Student: Which surface of this Cyanophyceae acetyltransferase does the minibinder cover?
Target: MAYRQASTHQFDGDSYHNGGIDSGGSPQCLPGEAFAGRWKGFFRWVPVMLRVGLVDYYAFKAIIHQIRTEVFVYEQRVPPELEIDAFDPLATHALAWWHEHPVGTGRLLPTGYIGRVAVSRPLRRRGIGKAIMETLMMAAATDNHRQIIVSAQCHAIAFYRKLGFQEEGPIYQEAGIPHIKMVKHLI
Starting binder: MSEQDLKDVLILEAIVYLLVSFQNSKKKEYLDKIQEILEKEAEEDPPVYKKLRKLVKEMKKNIGTEKGYDLLFEFEEIVLDALVELEQ

Predicted structure:
């Protein structure tokens, strides 16, 4: 089989990519109990502890690949030789931190493709993947990209639609999983 | 949300913090702490805590192995699903 580029299908591997972050995991004050100190303090604490930013690939290479290996190689069973490619040094990389822990990453290629989006499993459904996507989308807009592209697993289409992406082209198989190209026009 | 639901959310969130610490370090001591929490704070508990207690014991025996990663992912899925249910 021809070489598969793992970057184009890794955002779509599990419940995190299916919008689970937005459907039940959002931190917020509880209705009617908003002033109970434990609950209010708890939700305020969780959002404050999340930070996402752009990072230098070579400075953060080990951390980026640790997160991607755990998600794509161990959890999704992507062959390790396909996880690493020549595009990483050319890409804009985002890293997400929860407290002192790096817990998520993603990359934007010069072509406008966003991929390799991964979040540590115990922190999914908390908006971290959306924050990574928004950080990379802002970087793309700042760099005057006309459009950005994802190769979405078909079960993740709703998540990308909420971010303003639209399906383009046919469904295709990648690593035995149905995918579709989705595009968001920035200009 | 009941007072027991609030307690369960706090317990499960502490476990999430320790799970992330374990994943980043692979130090057994974080699994020891998770086990301690599950044995102390979750007595007379919903079936989820009983299942989590069994899993953490097996995880400690299998750190760094393929089986250990499978157990870790099962543990994490249960914790995440429980948190989602409690927040509804």
């Amino acid at each position: 089989m021809a070489y598969r580029q793992a970057s184009t299908h890794q955002f779509d591997g599990d419940s995190y990519h299916n919008g689970g972050i937005d459907s039940g995991g959002s931190p917020q004050c509880l209705p009617g109990e908003a002033f109970a100190g434990r609950w209010k303090g708890f939700f305020r604490w969780v959002p404050v502890m999340l930070r996402v930013g752009l990072v230098d690939y070579y400075a953060f290479k080990a951390i980026i690949h640790q997160i991607r290996t755990e998600v794509f190689v161990y959890e999704q069973r992507v062959p390790p030789e396909l996880e690493i490619d020549a595009f990483d040094p050319l890409a804009t990389h985002a890293l997400a931190w929860w407290h002192e822990h790096p817990v998520g990453t993603g990359r934007l290629l010069p072509t406008g493709y966003i991929g390799r989006v991964a979040v540590s499993r115990p922190l999914r459904r908390r908006g971290i993947g959306k924050a990574i996507m928004e950080t990379l989308m802002m970087a793309a807009a700042t760099d005057n990209h006309r459009q950005i592209i994802v190769s979405a697993q078909c079960h993740a289409i709703a998540f990308y639609r909420k971010l303003g992406f639209q399906e383009e082209g046919p469904i295709y198989q990648e690593a035995g999983i149905p995918h579709i190209k989705m595009v968001k026009h920035l200009i | 949300m009941s007072e027991q639901d609030l307690k369960d959310v706090l317990i499960l969130e502490a476990i999430v913090y320790l799970l992330v610490s374990f994943q980043n370090s692979k130090k057994k001591e974080y699994l020891d702490k998770i086990q301690e929490i599950l044995e102390k704070e979750a007595e007379e508990d919903p079936p989820v805590y009983k299942k989590l207690r069994k899993l953490v014991k097996e995880m400690k025996k299998n750190i760094g192995t393929e089986k250990g990663y499978d157990l870790l992912f099962e543990f994490e899925e249960i914790v995440l699903d429980a948190l989602v249910e409690l927040e509804q």

Tutor: Binder helices 1 and 4 lie across the target's Trp98 to His101 stretch, its arginine-rich loop from Arg121 to Arg126, and a helix bearing Glu70 and Tyr74. All structures and outcomes here are computed, and none is measured. Each candidate is compared with its parent, the best design so far.

Student: Take N24Q+E76S+V84D. Binder Asn24 hydrogen-bonds to target His101, Glu76 lies against target Arg121 and Pro122, and Val84 against Arg125. What happens?

Tutor: The modelled interface improves, and this becomes the parent. Gln24 keeps the His101 bond and adds backbone-mediated bonds with target Gln66 and Pro102. Ser76 touches Arg121, while Asp84 forms salt bridges with Arg125 and Arg126. Longer reach at 24 and an acid beside arginines plausibly help, but neither is tested alone.

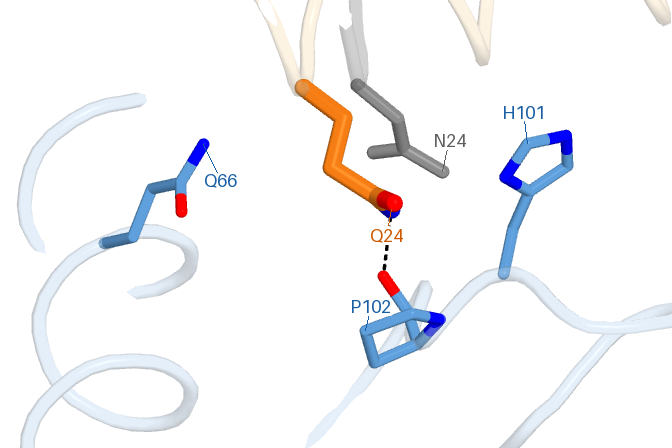
N24Q with target Gln66, His101 and Pro102, showing the old side chain in gray, the new in orange and target residues in blue. The close-ups each come from a single predicted structure, whose polar contacts are dashed; some don't hold up in repeat predictions, and the text doesn't count them.

Student: What about Y17R+V20P? Binder Tyr17 contacts target Trp98, His99 and His101 and hydrogen-bonds to Glu100. Val20 nestles among target Trp98, His101, Pro122 and Leu123.

Tutor: It ranks far worse, with no reliable placement of the binder. Proline may disrupt helix 1, and arginine gives up an aromatic ring. Either could be responsible.

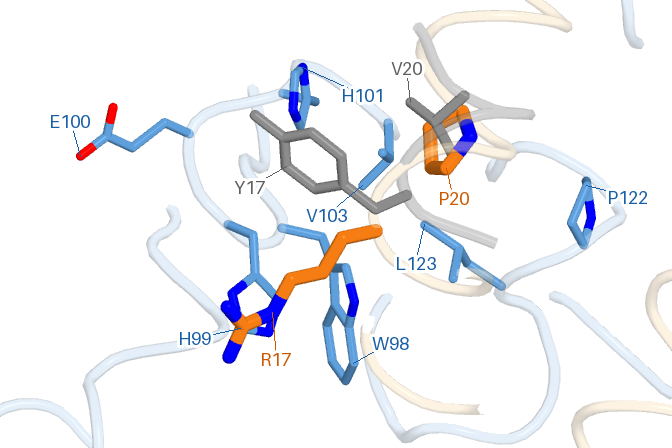
V20P and Y17R with target Trp98 to His101, Pro122 and Leu123.

Student: In L6F+V16I+L80Y, binder Leu6 starts against target Phe42, Val16 against Trp98 and Leu123, and Leu80 against Pro122 and Arg125. How does it fare?

Tutor: The calculation strongly disfavors it and cannot settle on a bound arrangement. Every edit adds bulk, so crowding is possible, though its location is unclear.

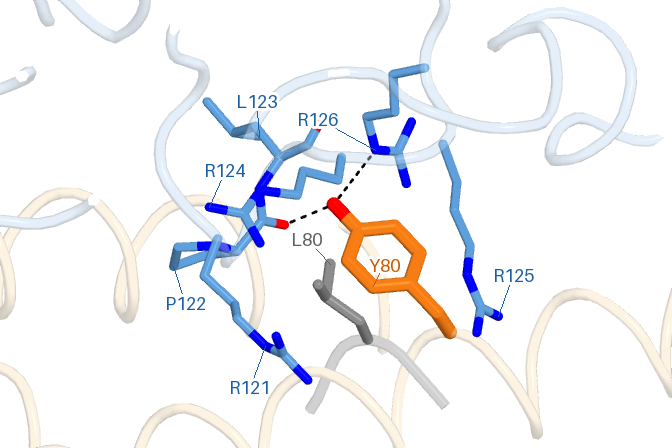
L80Y beside the target loop from Arg121 to Arg126.

Student: And S76R, where the binder's serine touches target Arg121?

Tutor: By the model, that candidate is much less likely to bind, and its placement is uncertain. A long, positive side chain probably suffers both crowding and repulsion beside the target's arginines.

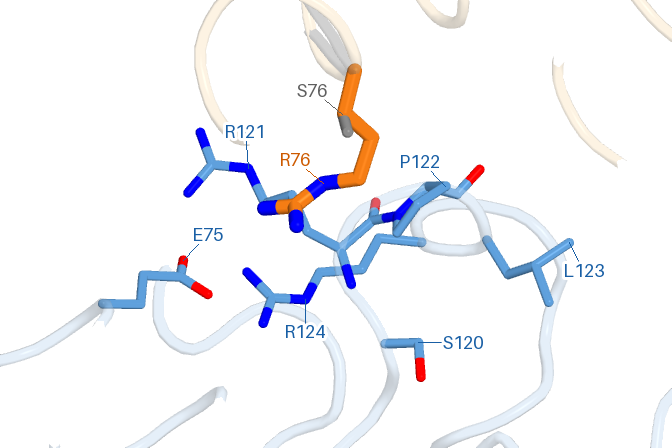
S76R laid onto the parent's pose, with target Glu75 and Ser120 to Arg124.

Student: Binder Phe73 rests against target Tyr74, Glu75 and Arg121. What does F73Y do?

Tutor: It ranks better and is carried forward. Tyr73 stays against Glu75 and Arg121 and hydrogen-bonds to the Glu75 backbone. The hydroxyl seems to suit these polar surroundings while the ring preserves packing.

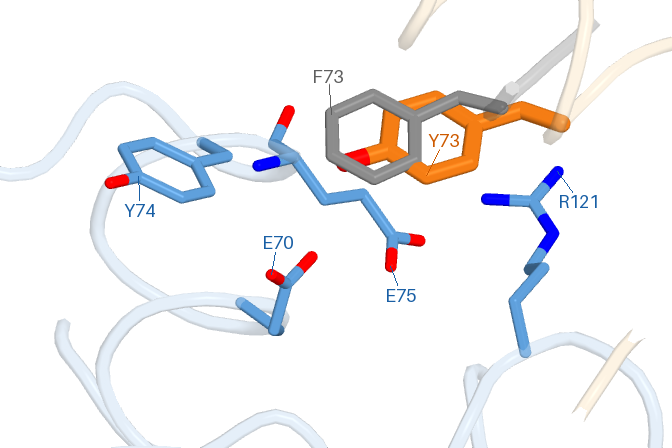
F73Y with target Glu70, Tyr74, Glu75 and Arg121.

Student: Consider Y17F+L80K+L83I. Binder Tyr17 still bonds to target Glu100 beside Trp98 and His101, Leu80 contacts Pro122, Arg124 and Arg125, and Leu83 contacts Trp45.

Tutor: The modelled interface deteriorates sharply. Phe17 retains Trp98 and His101 but loses His99 and the Glu100 bond. Lys80 bonds to the Arg125 backbone, and Ile83 only grazes Arg126. The missing hydroxyl, the added positive charge and lost Trp45 packing are all suspects.

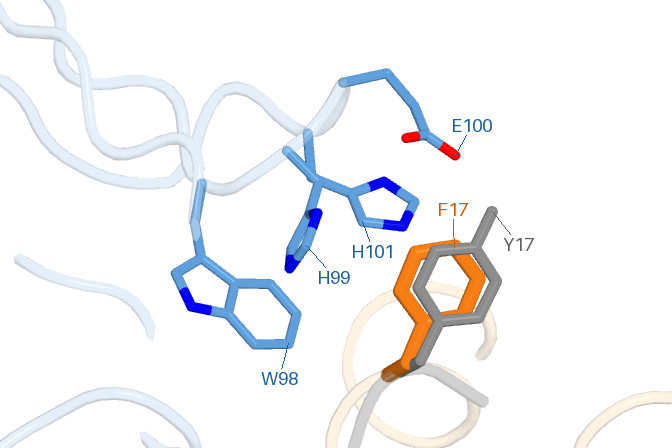
Y17F with target Trp98, His99, Glu100 and His101.

Student: What if L83D alone replaces the binder leucine lying on target Trp45?

Tutor: That ranks worse. Asp83 touches target Phe42 and forms a salt bridge with Arg126, but the binder shifts, and its Val16 also leaves Trp45. The new charge pair apparently fails to repay the disturbed packing.

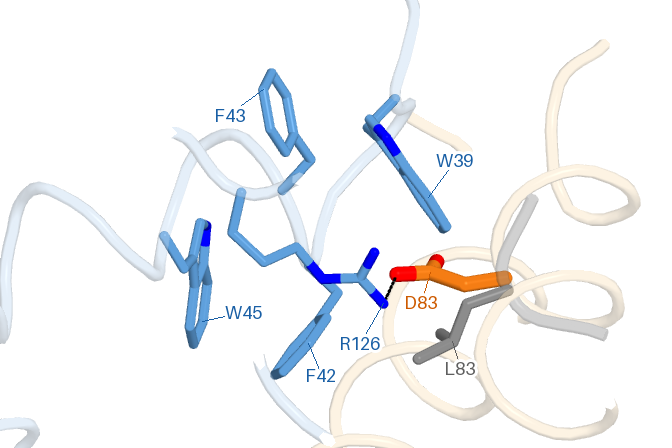
L83D with target Trp39, Phe42, Phe43, Trp45 and Arg126.

Student: How about L80F? Binder Leu80 sits against target Pro122, Arg124 and Arg125.

Tutor: It is heavily disfavored by the calculation, which finds no dependable docking. A rigid ring may not fit against this loop, which could also account for the earlier candidate containing Tyr80.

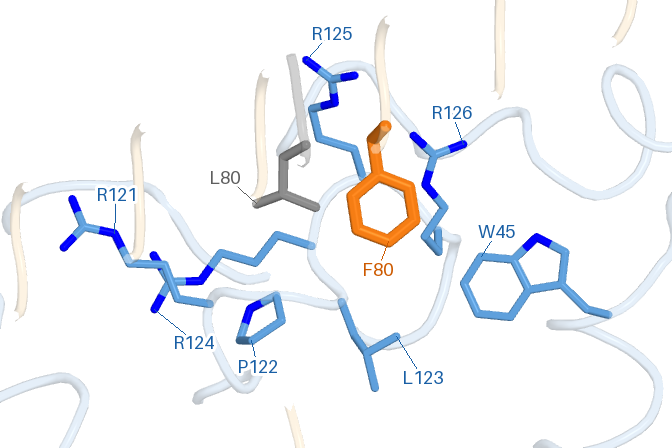
L80F with target Trp45 and Arg121 to Arg126.

Student: Binder Tyr69 leans on target Tyr74. What comes of Y69R?

Tutor: The modelled interface improves greatly, giving a new parent. Arg69 still lies against Tyr74. Binder Gln23 and Tyr73 now hydrogen-bond to target Glu70, while binder Lys26 loses its salt bridge there and Tyr73 its Glu75 backbone bond. Arginine can stack on aromatic rings and may suit this acidic helix, although it makes no salt bridge itself. The gain may be partly indirect.

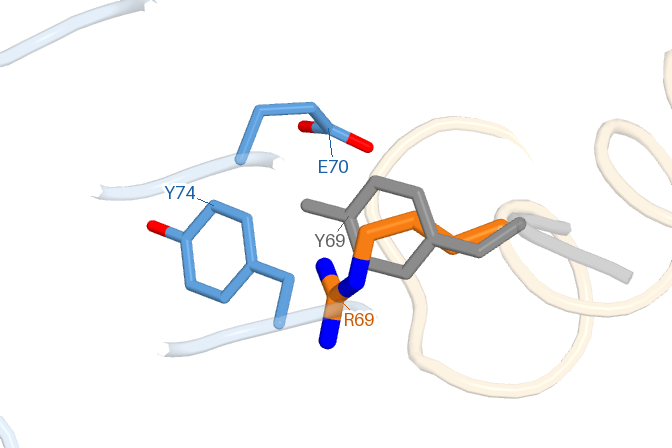
Y69R with target Glu70 and Tyr74.

Student: What of S21T+L80N? Binder Ser21 hydrogen-bonds to target His101. Leu80 contacts target Pro122, Arg124 and Arg125, with a backbone bond to Arg126.

Tutor: This candidate is more likely to bind, by the model, and becomes the parent. Thr21 keeps the His101 bond and adds packing there, while Asn80 touches only Arg125. Binder Glu13 leaves target Trp45 and pairs with Arg126, and binder Leu72 meets Pro122. Threonine's methyl or a compact polar residue at 80 could help, but their effects cannot be separated.

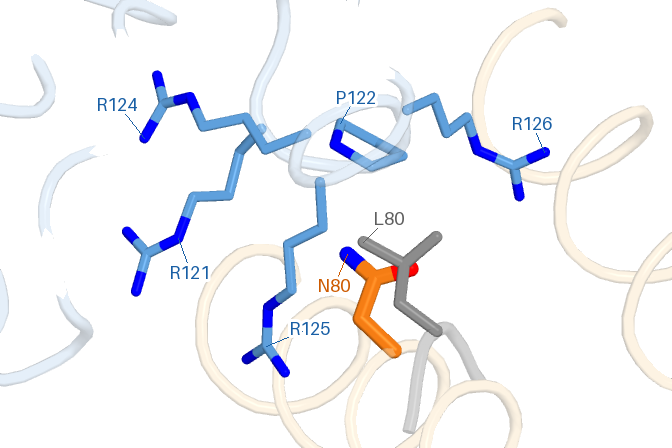
L80N with target Arg121, Pro122, Arg124, Arg125 and Arg126.

Student: Binder Glu77 forms salt bridges with target Arg121 and Arg125. How does E77S compare?

Tutor: The calculation disfavors it. Ser77 hydrogen-bonds to Arg121, but the salt bridges disappear, and binder Leu72 and Ser76 lose contact with Pro122. A short, neutral side chain seems a poor substitute for an acid between arginines.

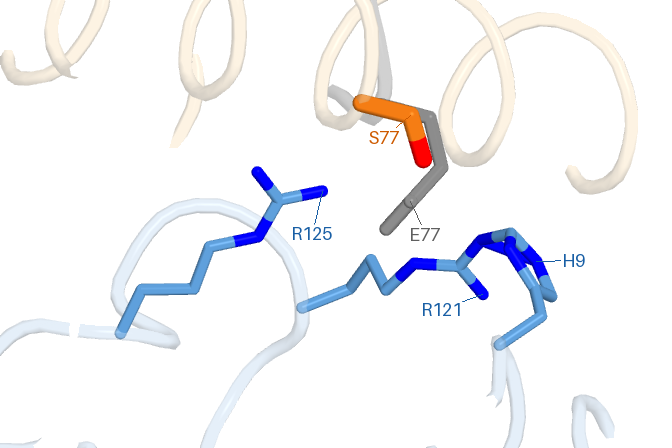
E77S with target His9, Arg121 and Arg125.

Student: And E13L, at the binder glutamate paired with target Arg126?

Tutor: It ranks much worse, and the model cannot place the binder with confidence. Leucine cannot pair with arginine's charge, so Glu13 probably helps anchor helix 1 in this parent.

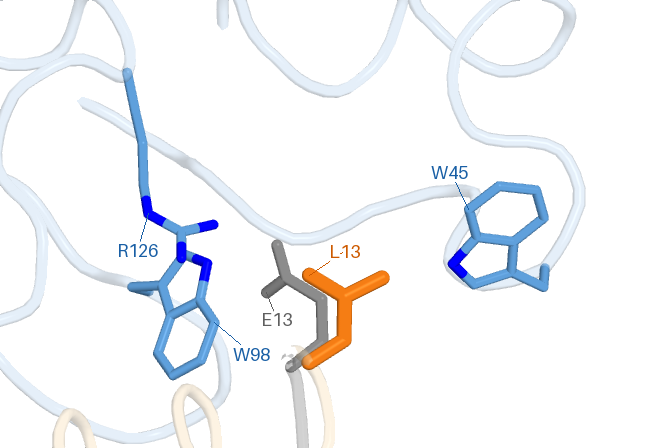
E13L laid onto the parent's pose, with target Trp45, Trp98 and Arg126.

Student: Take S76N+L83I. Binder Ser76 lies against target Arg121 and Pro122, while Leu83 now just brushes Arg126.

Tutor: The modelled interface deteriorates greatly. Asn76 keeps those neighbors and adds a bond to the Pro122 backbone, and Ile83 remains peripheral. However, binder Gln23 and Tyr73 lose their bonds to target Glu70, and Leu72 leaves Pro122. Asparagine may nudge the helices out of position, but L83I appears in two poorly ranked candidates and could also be responsible.

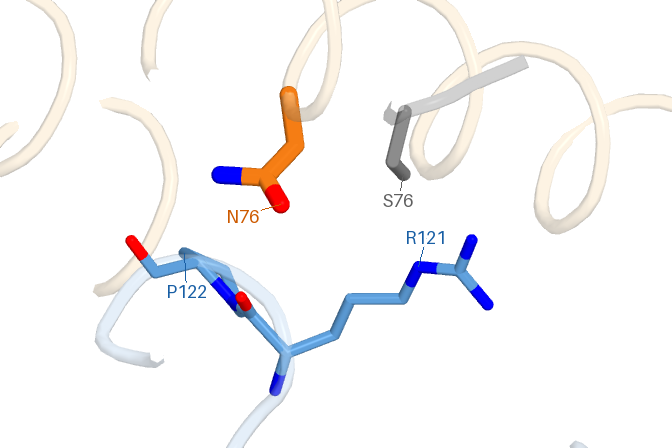
S76N with target Arg121 and Pro122.

Student: What happens with L72A+D84M? Binder Leu72 contacts target Pro122, and Asp84 forms a salt bridge with Arg125.

Tutor: The model makes it far less likely to bind. Ala72 has no consistent target contact, and Met84 lies along Arg125 without a charge pair. Binder Gln23 also loses its bond to target Glu70. Lost packing and lost charge are both plausible causes.

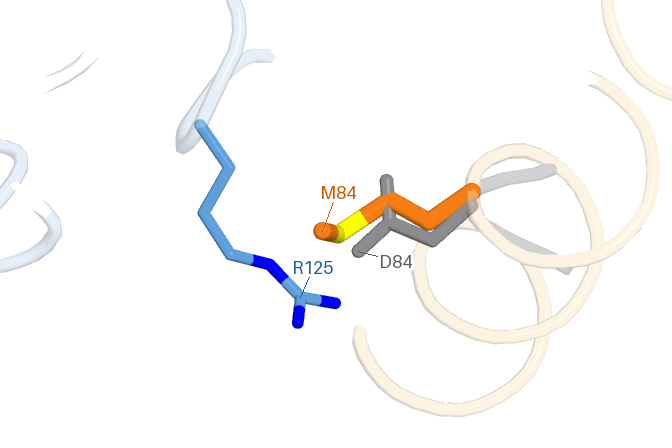
D84M with target Arg125, the parent binder laid onto the new pose.

Student: And V20S+Y73Q? Binder Val20 sits among target His101, Pro122 and Leu123. Tyr73 bonds to target Glu70 and rests on Glu75 and Arg121.

Tutor: The calculation strongly disfavors this pair, and no trustworthy complex emerges. Serine offers less hydrophobic surface and glutamine lacks the ring, so packing may suffer on either helix or both.

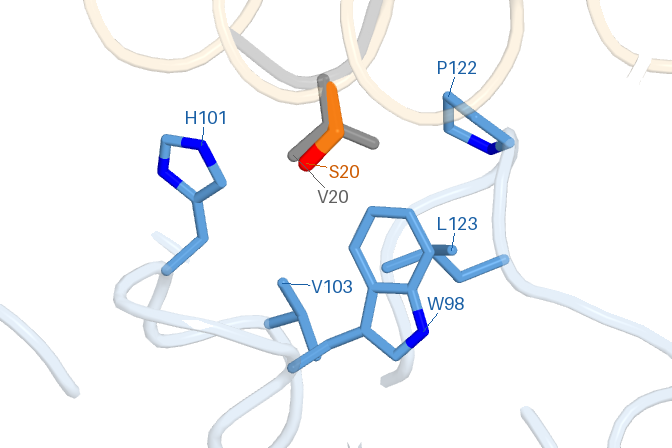
V20S laid onto the parent's pose, with target Trp98, His101, Val103, Pro122 and Leu123.

Student: Which design ranks best overall?

Tutor: The one carrying S21T+N24Q+Y69R+F73Y+E76S+L80N+V84D. It ranks far better than the start, and its interface is predicted with confidence.
Final binder: MSEQDLKDVLILEAIVYLLVTFQQSKKKEYLDKIQEILEKEAEEDPPVYKKLRKLVKEMKKNIGTEKGRDLLYEFSEIVNDALDELEQ

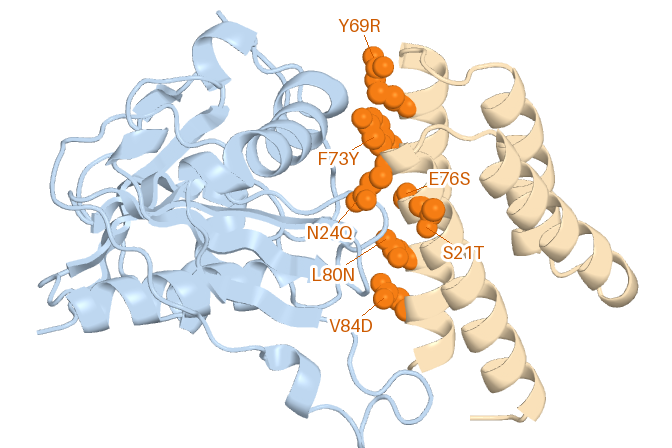
The final complex, with the target pale blue, the binder pale orange and side chains that differ from the start as orange spheres.

Student: So what does this target want from a binder?

Tutor: The predictions favor acids facing its arginine loop: binder Glu13 for target Arg126, and Glu77 for Arg121 and Arg125, supported by Asp81 and Asp84 at Arg125. Against the target's acidic helix, they favor binder Arg69 on Tyr74 and Tyr73 bonding to Glu70. Single edits support the choices at 13, 69, 73 and 77.

Evidence from combined edits is less certain. It points to binder Tyr17 against target Trp98 and Glu100, hydrogen-bonding Thr21 and Gln24 at His101, hydrophobic Val20 and Leu72 around Pro122, and compact Ser76 and Asn80 beside the loop.

The predictions argue against arginine at binder position 76, aromatic rings at 80, aspartate at 83, removing the acids at 13 or 77, and probably proline within helix 1. A new hydrogen bond or salt bridge is not enough when neighboring contacts are lost with it.